Scientist: The target is a bacterial YCII-related domain-containing protein: MPELEQFLYVLRPARVEMITEGPTDREQEVVGRHFQHLKHLAADGIVLMAGRTSDSGADTMGHVVFEAESATAARRLMESDPAIIDGVMTATFYPYRVAVTGGAFAGKEHG

The starting minibinder is: MTKDEVFKELALEYIPEAKEVEAKVENGRVTLTLKSDKGEITVSTKLATEDPEDFENNFFLFLLQGKNQLIKFDAAN

Folding the sequences together gives this model.
């Protein structure tokens, strides 16, 4: 049986002012749904990790590392992200390989 | 900590420009009152979650909005 493949998508604001000045009410609602979406995928074991740069500059980005059966399935999953559906963020998609993980990152050392 | 207290602590962390912060979570909304030596402003948004553990990652952009609005307010006054 084929193993799952790994992928990355990198998120950037569609409107840079969302980061540099703050979100509109609509943008905040969409970002909230985006976060809940990623939490659910992580709980299901689909998302391996997700994060964002913690700066407030124009170059800020978010990222999602996840697994899927194929690149086609992975693109569909990326395209289901509320932030992309509602046009609050854009994404760049990559095939990916997790090369190194730390023990604390794996969750086993935290209990 | 209460929901109000969690938001207040987050706002103090994200918005060092504020000398005082009040936070109120009620009726599915969060409202921050941000005070400086020039006066005060208020920002508000709807909640996507009631779980305080999610507030930072759900609302970091709302916190940035409050910061940037306070900076603009101070520059204009």
């Amino acid at each position: 049986m084929p193993e799952l493949e790994q992928f990355l998508y990198v998120l950037r604001p569609a409107r840079v002012e969302m980061i540099t000045e703050g979100p509109t009410d609509r943008e905040q609602e969409v970002v909230g749904r985006h976060f809940q979406h990623l939490k659910h995928l992580a709980a299901d074991g689909i998302v391996l990790m997700a994060g964002r740069t913690s700066d407030s500059g124009a170059d800020t980005m978010g990222h999602v590392v996840f697994e899927a059966e194929s690149a086609t399935a992975a693109r569909r999953l990326m395209e289901s992200d509320p932030a992309i559906i509602d046009g609050v963020m854009t994404a760049t998609f990559y095939p990916y390989r997790v090369a190194v993980t730390g023990g604390a990152f794996a969750g086993k050392e935290h209990g | 900590m209460t929901k109000d207290e969690v938001f207040k602590e987050l706002a103090l962390e994200y918005i060092p420009e504020a000398k005082e912060v009040e936070a109120k979570v009620e009726n599915g909304r969060v409202t921050l009152t941000l005070k400086s030596d020039k006066g005060e402003i208020t920002v508000s948004t709807k909640l996507a979650t009631e779980d305080p553990e999610d507030f930072e990652n759900n609302f970091f952009l709302f916190l940035l909005q409050g910061k940037n609005q306070l900076i603009k307010f101070d520059a204009a006054n």

Colleague: The structures and effects here are all model predictions, untested by experiment.

Scientist: Round one mutates the binder's asparagine 57 to arginine and phenylalanine 62 to leucine. What happens?

Colleague: The predicted effect is strongly negative, with no reliable placement of the binder. In its second helix, Asn57 touched target Phe35 and hydrogen-bonded to Arg52, while Phe62 made a backbone hydrogen bond with target Gln28. The new arginine may repel Arg52, but neither mutation is isolated.

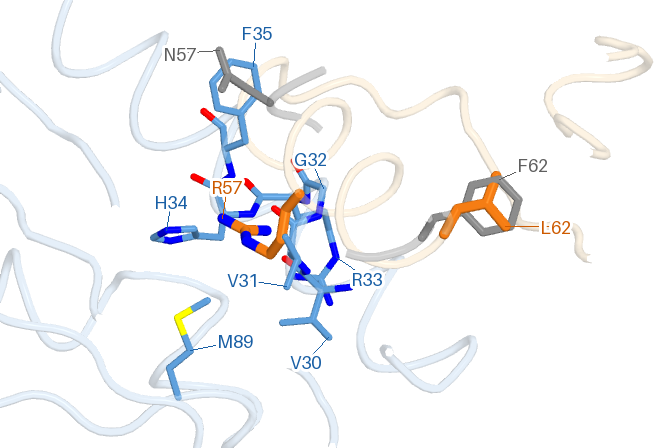
Asparagine 57 to arginine and phenylalanine 62 to leucine, overlaid on the parent's pose near target Val31 and Phe35, with old side chains gray, new ones orange and target residues blue. Each close-up shows one of several predicted models, with close polar atoms joined by dashes; the description keeps to bonds found in a majority of the models.

Scientist: What about asparagine 58 to glutamate with phenylalanine 62 to serine?

Colleague: The modelled interaction is essentially unchanged. Glu58 keeps the backbone hydrogen bond with target Gln28 and trades Phe35 for Gly32. Ser62 also hydrogen-bonds to Gln28, so that anchor survives, though binder Leu64 loses target Ser56.

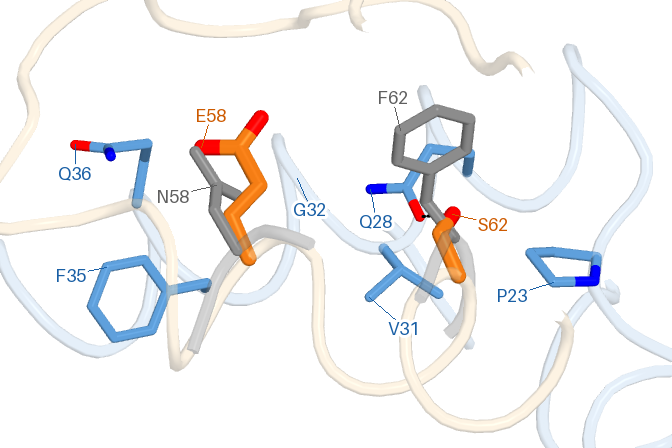
Asparagine 58 to glutamate and phenylalanine 62 to serine, with target Gln28, Gly32 and Phe35.

Scientist: And aspartate 54 to asparagine, in the same helix?

Colleague: The predicted effect is neutral. The salt bridge to target Lys39 becomes a hydrogen bond, and contact with Phe35 remains, so the charge seems dispensable.

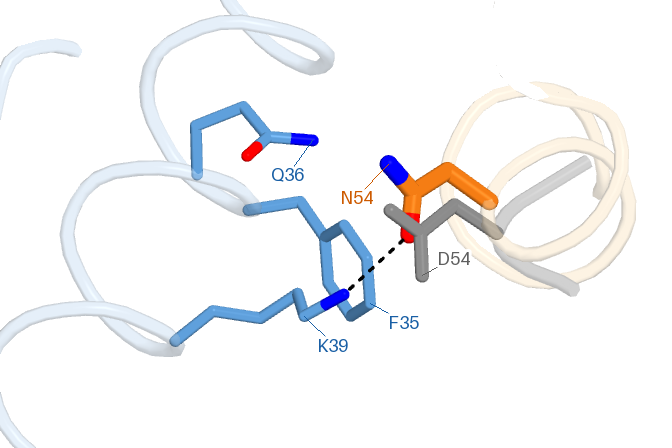
Aspartate 54 to asparagine, with target Phe35 and Lys39.

Scientist: On the binder's third strand, threonine 45 to histidine?

Colleague: It makes little predicted difference. Histidine keeps threonine's contact with target Gln28 and adds a hydrogen bond to Asp25, yet the extra bond brings no evident gain.

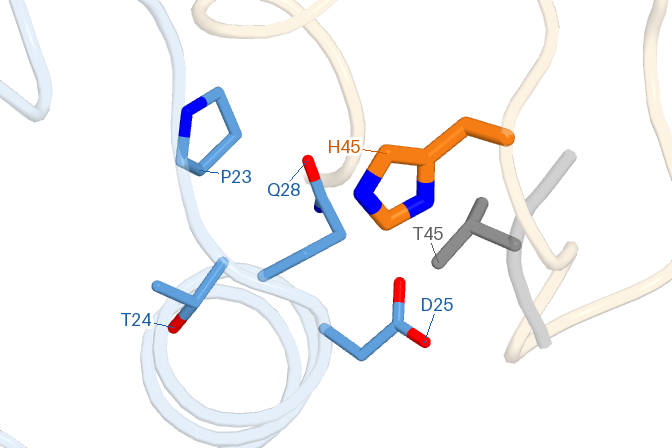
Threonine 45 to histidine, with target Asp25 and Gln28.

Scientist: Leucine 61 to lysine together with leucine 64 to phenylalanine?

Colleague: The modelled interaction gets much weaker, and the binding arrangement becomes uncertain. Leu61 lay against the target's hydrophobic Met18, Ile19, Pro23 and Val31, and Leu64 against its Ser56. Burying a charge in that patch is probably costly, though the bulkier Phe64 could contribute.

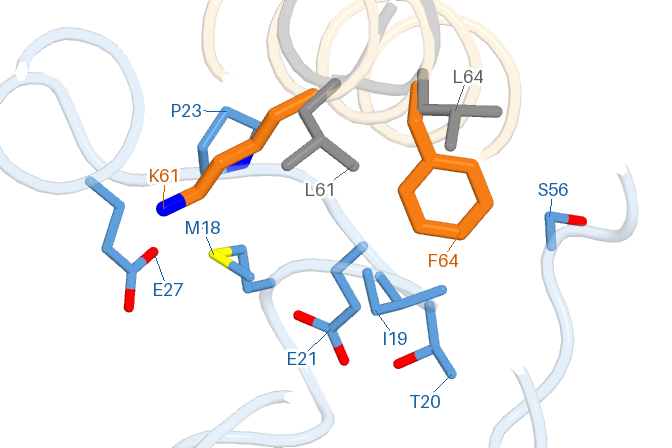
Leucine 61 to lysine and leucine 64 to phenylalanine, overlaid on the parent's pose near target Met18, Ile19 and Ser56.

Scientist: How does lysine 46 to proline fare?

Colleague: The predicted effect is positive, and this becomes the parent. Lys46, on the third strand, had no consistent partner. Proline rests against Asp25, Gln28 and Glu29 on a target helix, although binder Leu61 loses target Val31. Its compact, rigid ring may fit that surface better.

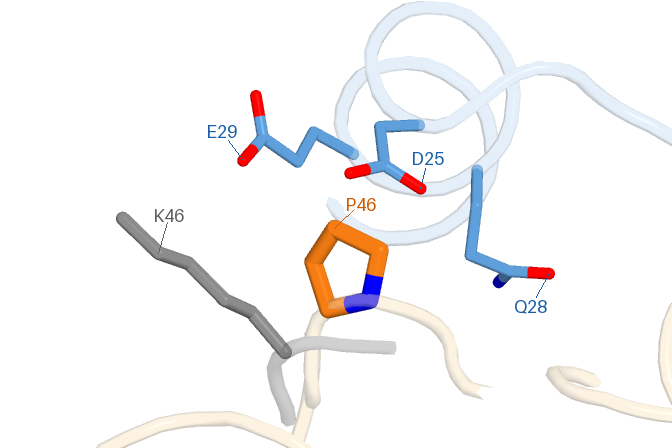
Lysine 46 to proline, with target Asp25, Gln28 and Glu29.

Scientist: Back in the second helix, glutamine 65 to glycine?

Colleague: The modelled interaction gets much stronger, so Gly65 is carried forward. Glutamine pressed against target Gly22, whereas glycine only grazes the stretch from Ile19 to Gly22. Binder Phe62, Asn68 and Gln69 gain contacts with target Pro23, Thr20 and Glu21, respectively. Removing the side chain plausibly lets the helix settle closer, outweighing glycine's usual cost to helix stability.

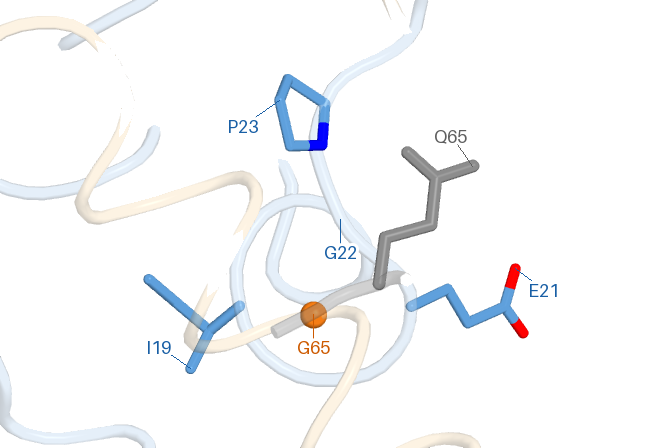
Glutamine 65 to glycine, with target Ile19, Glu21, Gly22 and Pro23.

Scientist: What does phenylalanine 59 to tyrosine do?

Colleague: The prediction hardly moves. Either ring lies against target Gln28. Binder Glu56 gains a salt bridge to target Arg52, while Asn58 loses a hydrogen bond to target Gln28 and Phe60 loses target Ser54, perhaps an even trade.

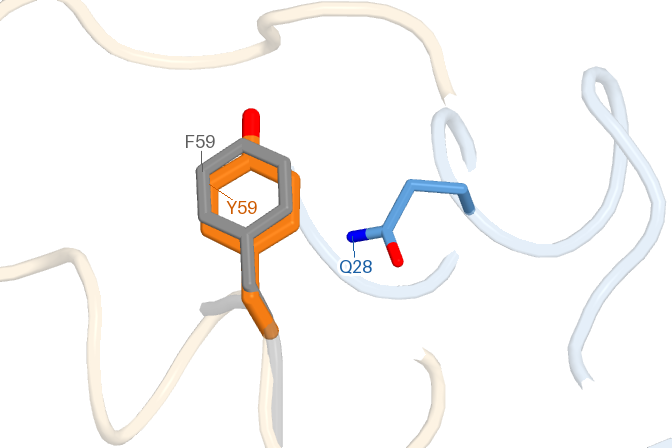
Phenylalanine 59 to tyrosine, with target Gln28.

Scientist: And phenylalanine 62 to glycine?

Colleague: Here the predicted effect is negative. The ring covered target Pro23, which glycine scarcely reaches, and binder Thr45, Asn58 and Phe59 each lose an interaction with target Gln28. Position 62 seems to support its neighbours. Serine was tolerated in an earlier paired mutation, but it could hydrogen-bond to Gln28.

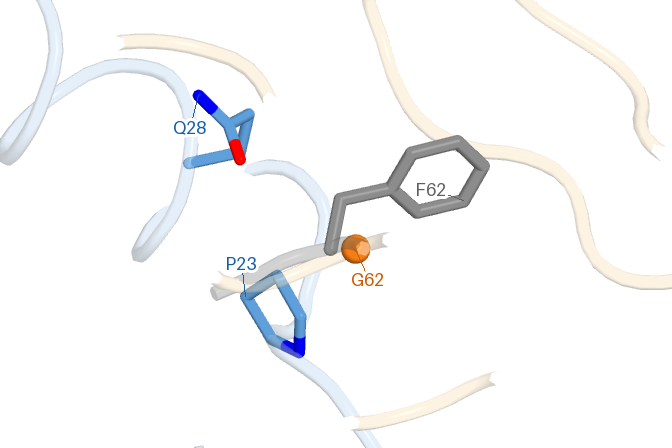
Phenylalanine 62 to glycine, with target Pro23 and Gln28.

Scientist: Tyrosine 14 to aspartate plus arginine 29 to asparagine?

Colleague: The modelled interaction gets weaker. Tyr14, in the binder's first helix, hydrogen-bonded to target Arg52, and Arg29, on its second strand, formed a salt bridge with target Asp25. Neither shorter replacement holds a contact, and either loss could matter.

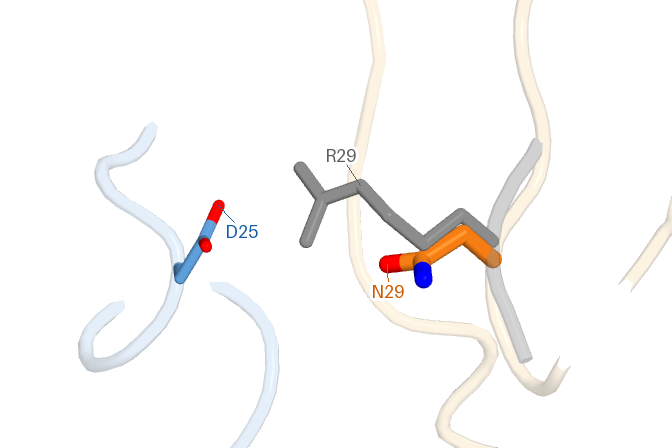
Arginine 29 to asparagine, with target Asp25.

Scientist: What about asparagine 58 to leucine?

Colleague: Its predicted effect is neutral. Leucine gives up the side-chain hydrogen bond to target Gln28, keeps the backbone one, and meets Gly32 and Phe35. Binder Asp54 also loses a hydrogen bond to target Gln36. Nonpolar contact may offset those losses.

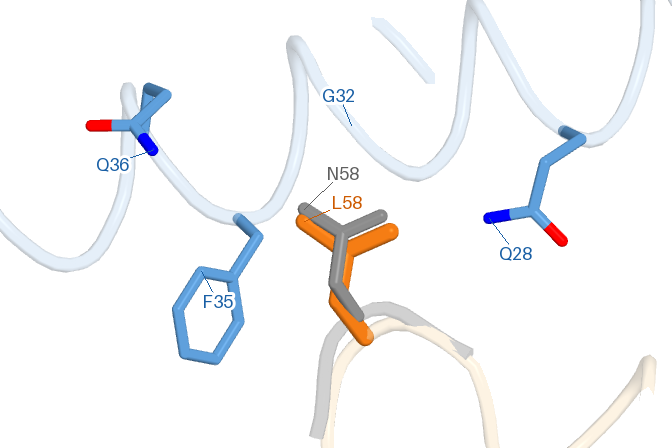
Asparagine 58 to leucine, with target Gln28, Gly32, Phe35 and Gln36.

Scientist: And tyrosine 14 to lysine by itself?

Colleague: The modelled interaction holds steady, although the hydrogen bond to target Arg52 disappears. That casts suspicion on losing Arg29 in the earlier pair, though Asp14 might have done its own harm.

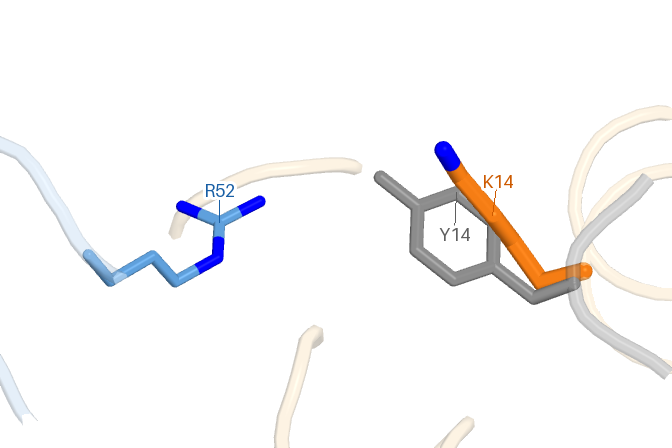
Tyrosine 14 to lysine, with target Arg52.

Scientist: Asparagine 58 to valine with leucine 61 to phenylalanine?

Colleague: The predicted effect is positive, and both enter the parent. In the outgoing parent, Leu61 touched target Met18 and Pro23. Phenylalanine also reaches Pro13, Ile19, Val31 and Met89. Val58 keeps the backbone bond to target Gln28 and swaps the side-chain bond for contact with Phe35. Binder Ala48 and Phe60 pick up target Gln28 and Thr60, respectively. Fuller hydrophobic packing is a likely explanation, but neither mutation can be credited alone.

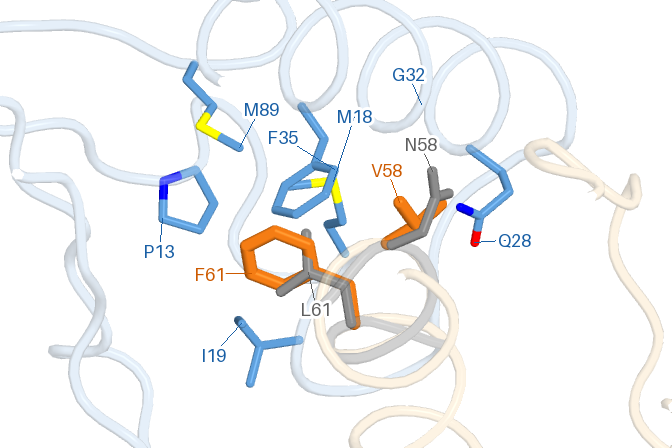
Leucine 61 to phenylalanine and asparagine 58 to valine, with target Pro13, Met18, Ile19, Phe35 and Met89.

Scientist: What if proline 46 goes back to lysine?

Colleague: The modelled interaction stays about level. Lysine loses proline's contact with target Gln28 but now touches Asp25 and Glu29, acidic partners that suit its charge. Proline's earlier advantage apparently depends on the surrounding design. The parent keeps Pro46.

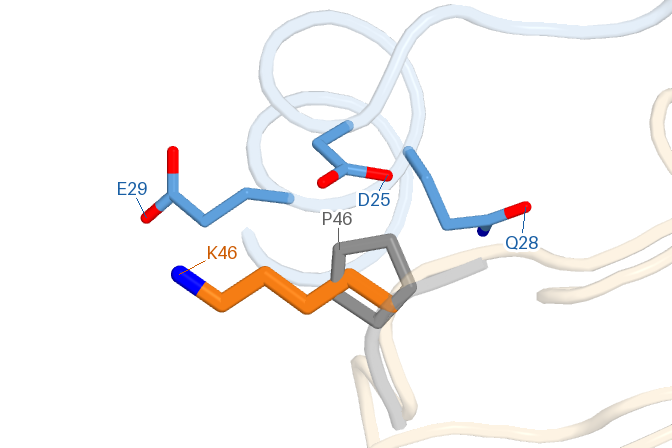
Proline 46 to lysine, with target Asp25, Gln28 and Glu29.

Scientist: Aspartate 54 to glycine and phenylalanine 61 to lysine?

Colleague: The predicted effect is strongly negative, leaving no dependable model of the complex. Asp54 had met target Phe35 and Lys39, and Phe61 had filled the hydrophobic patch. Both variants carrying Lys61 fare badly, which suggests the patch rejects charge, though each has another mutation and Gly54 could loosen the helix.

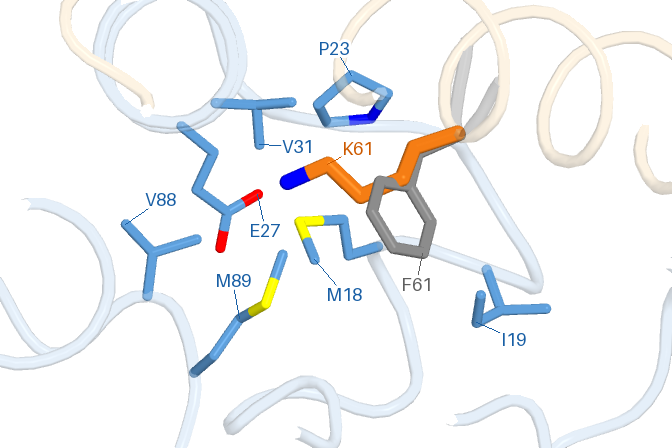
Phenylalanine 61 to lysine, overlaid on the parent's pose near target Met18, Ile19, Val31 and Met89.

Scientist: And glutamate 56 to arginine?

Colleague: No real change is predicted. Either side chain, on the second helix, only brushes target Arg52, which may be why reversing the charge matters little. Binder Tyr14 loses its bond to Arg52, again without evident cost.

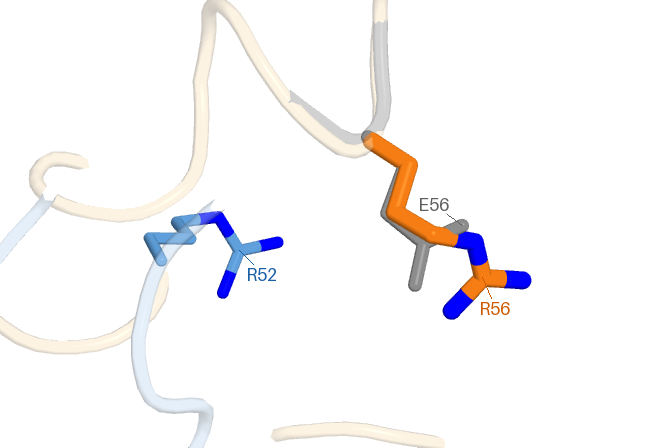
Glutamate 56 to arginine, with target Arg52.

Scientist: Which design comes out best?

Colleague: The one carrying Pro46, Val58, Phe61 and Gly65. Its interface is confidently modelled, and its predicted interaction is much stronger than at the start: MTKDEVFKELALEYIPEAKEVEAKVENGRVTLTLKSDKGEITVSTPLATEDPEDFENVFFFFLLGGKNQLIKFDAAN

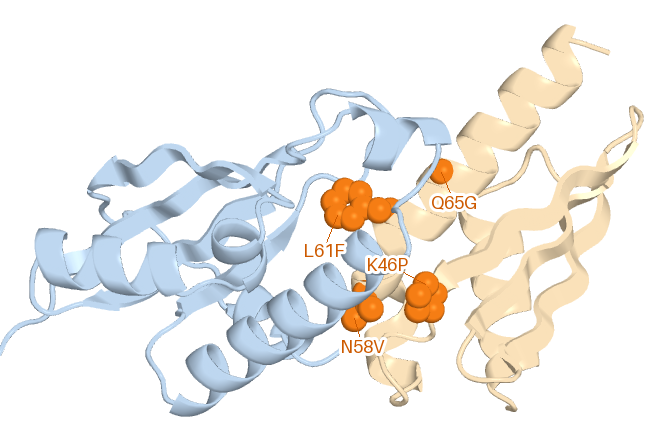
The final complex, target pale blue and binder pale orange, with side chains that differ from the start as orange spheres.

Scientist: So what does this target want from a binder?

Colleague: The predictions favor a helix lying close against it. Binder position 61 suits a large hydrophobic side chain, facing the target's patch around Met18, Ile19, Val31 and Met89, with valine alongside at 58 against target Phe35. Glycine at 65 appears to make room at the target's Gly22 loop, and phenylalanine at 62 covers its Pro23.

Around that core, they favor keeping Asn57 by target Arg52 and Arg29 by target Asp25, though neither was mutated alone. Position 54 takes aspartate or asparagine beside target Lys39, and 46 takes proline or, in the best design, lysine. Positions 14, 45, 56 and 59 each tolerate a substitution. The predictions argue against glycine at 62, a return to glutamine at 65 and, judging from paired mutations, lysine at 61 and possibly arginine at 57.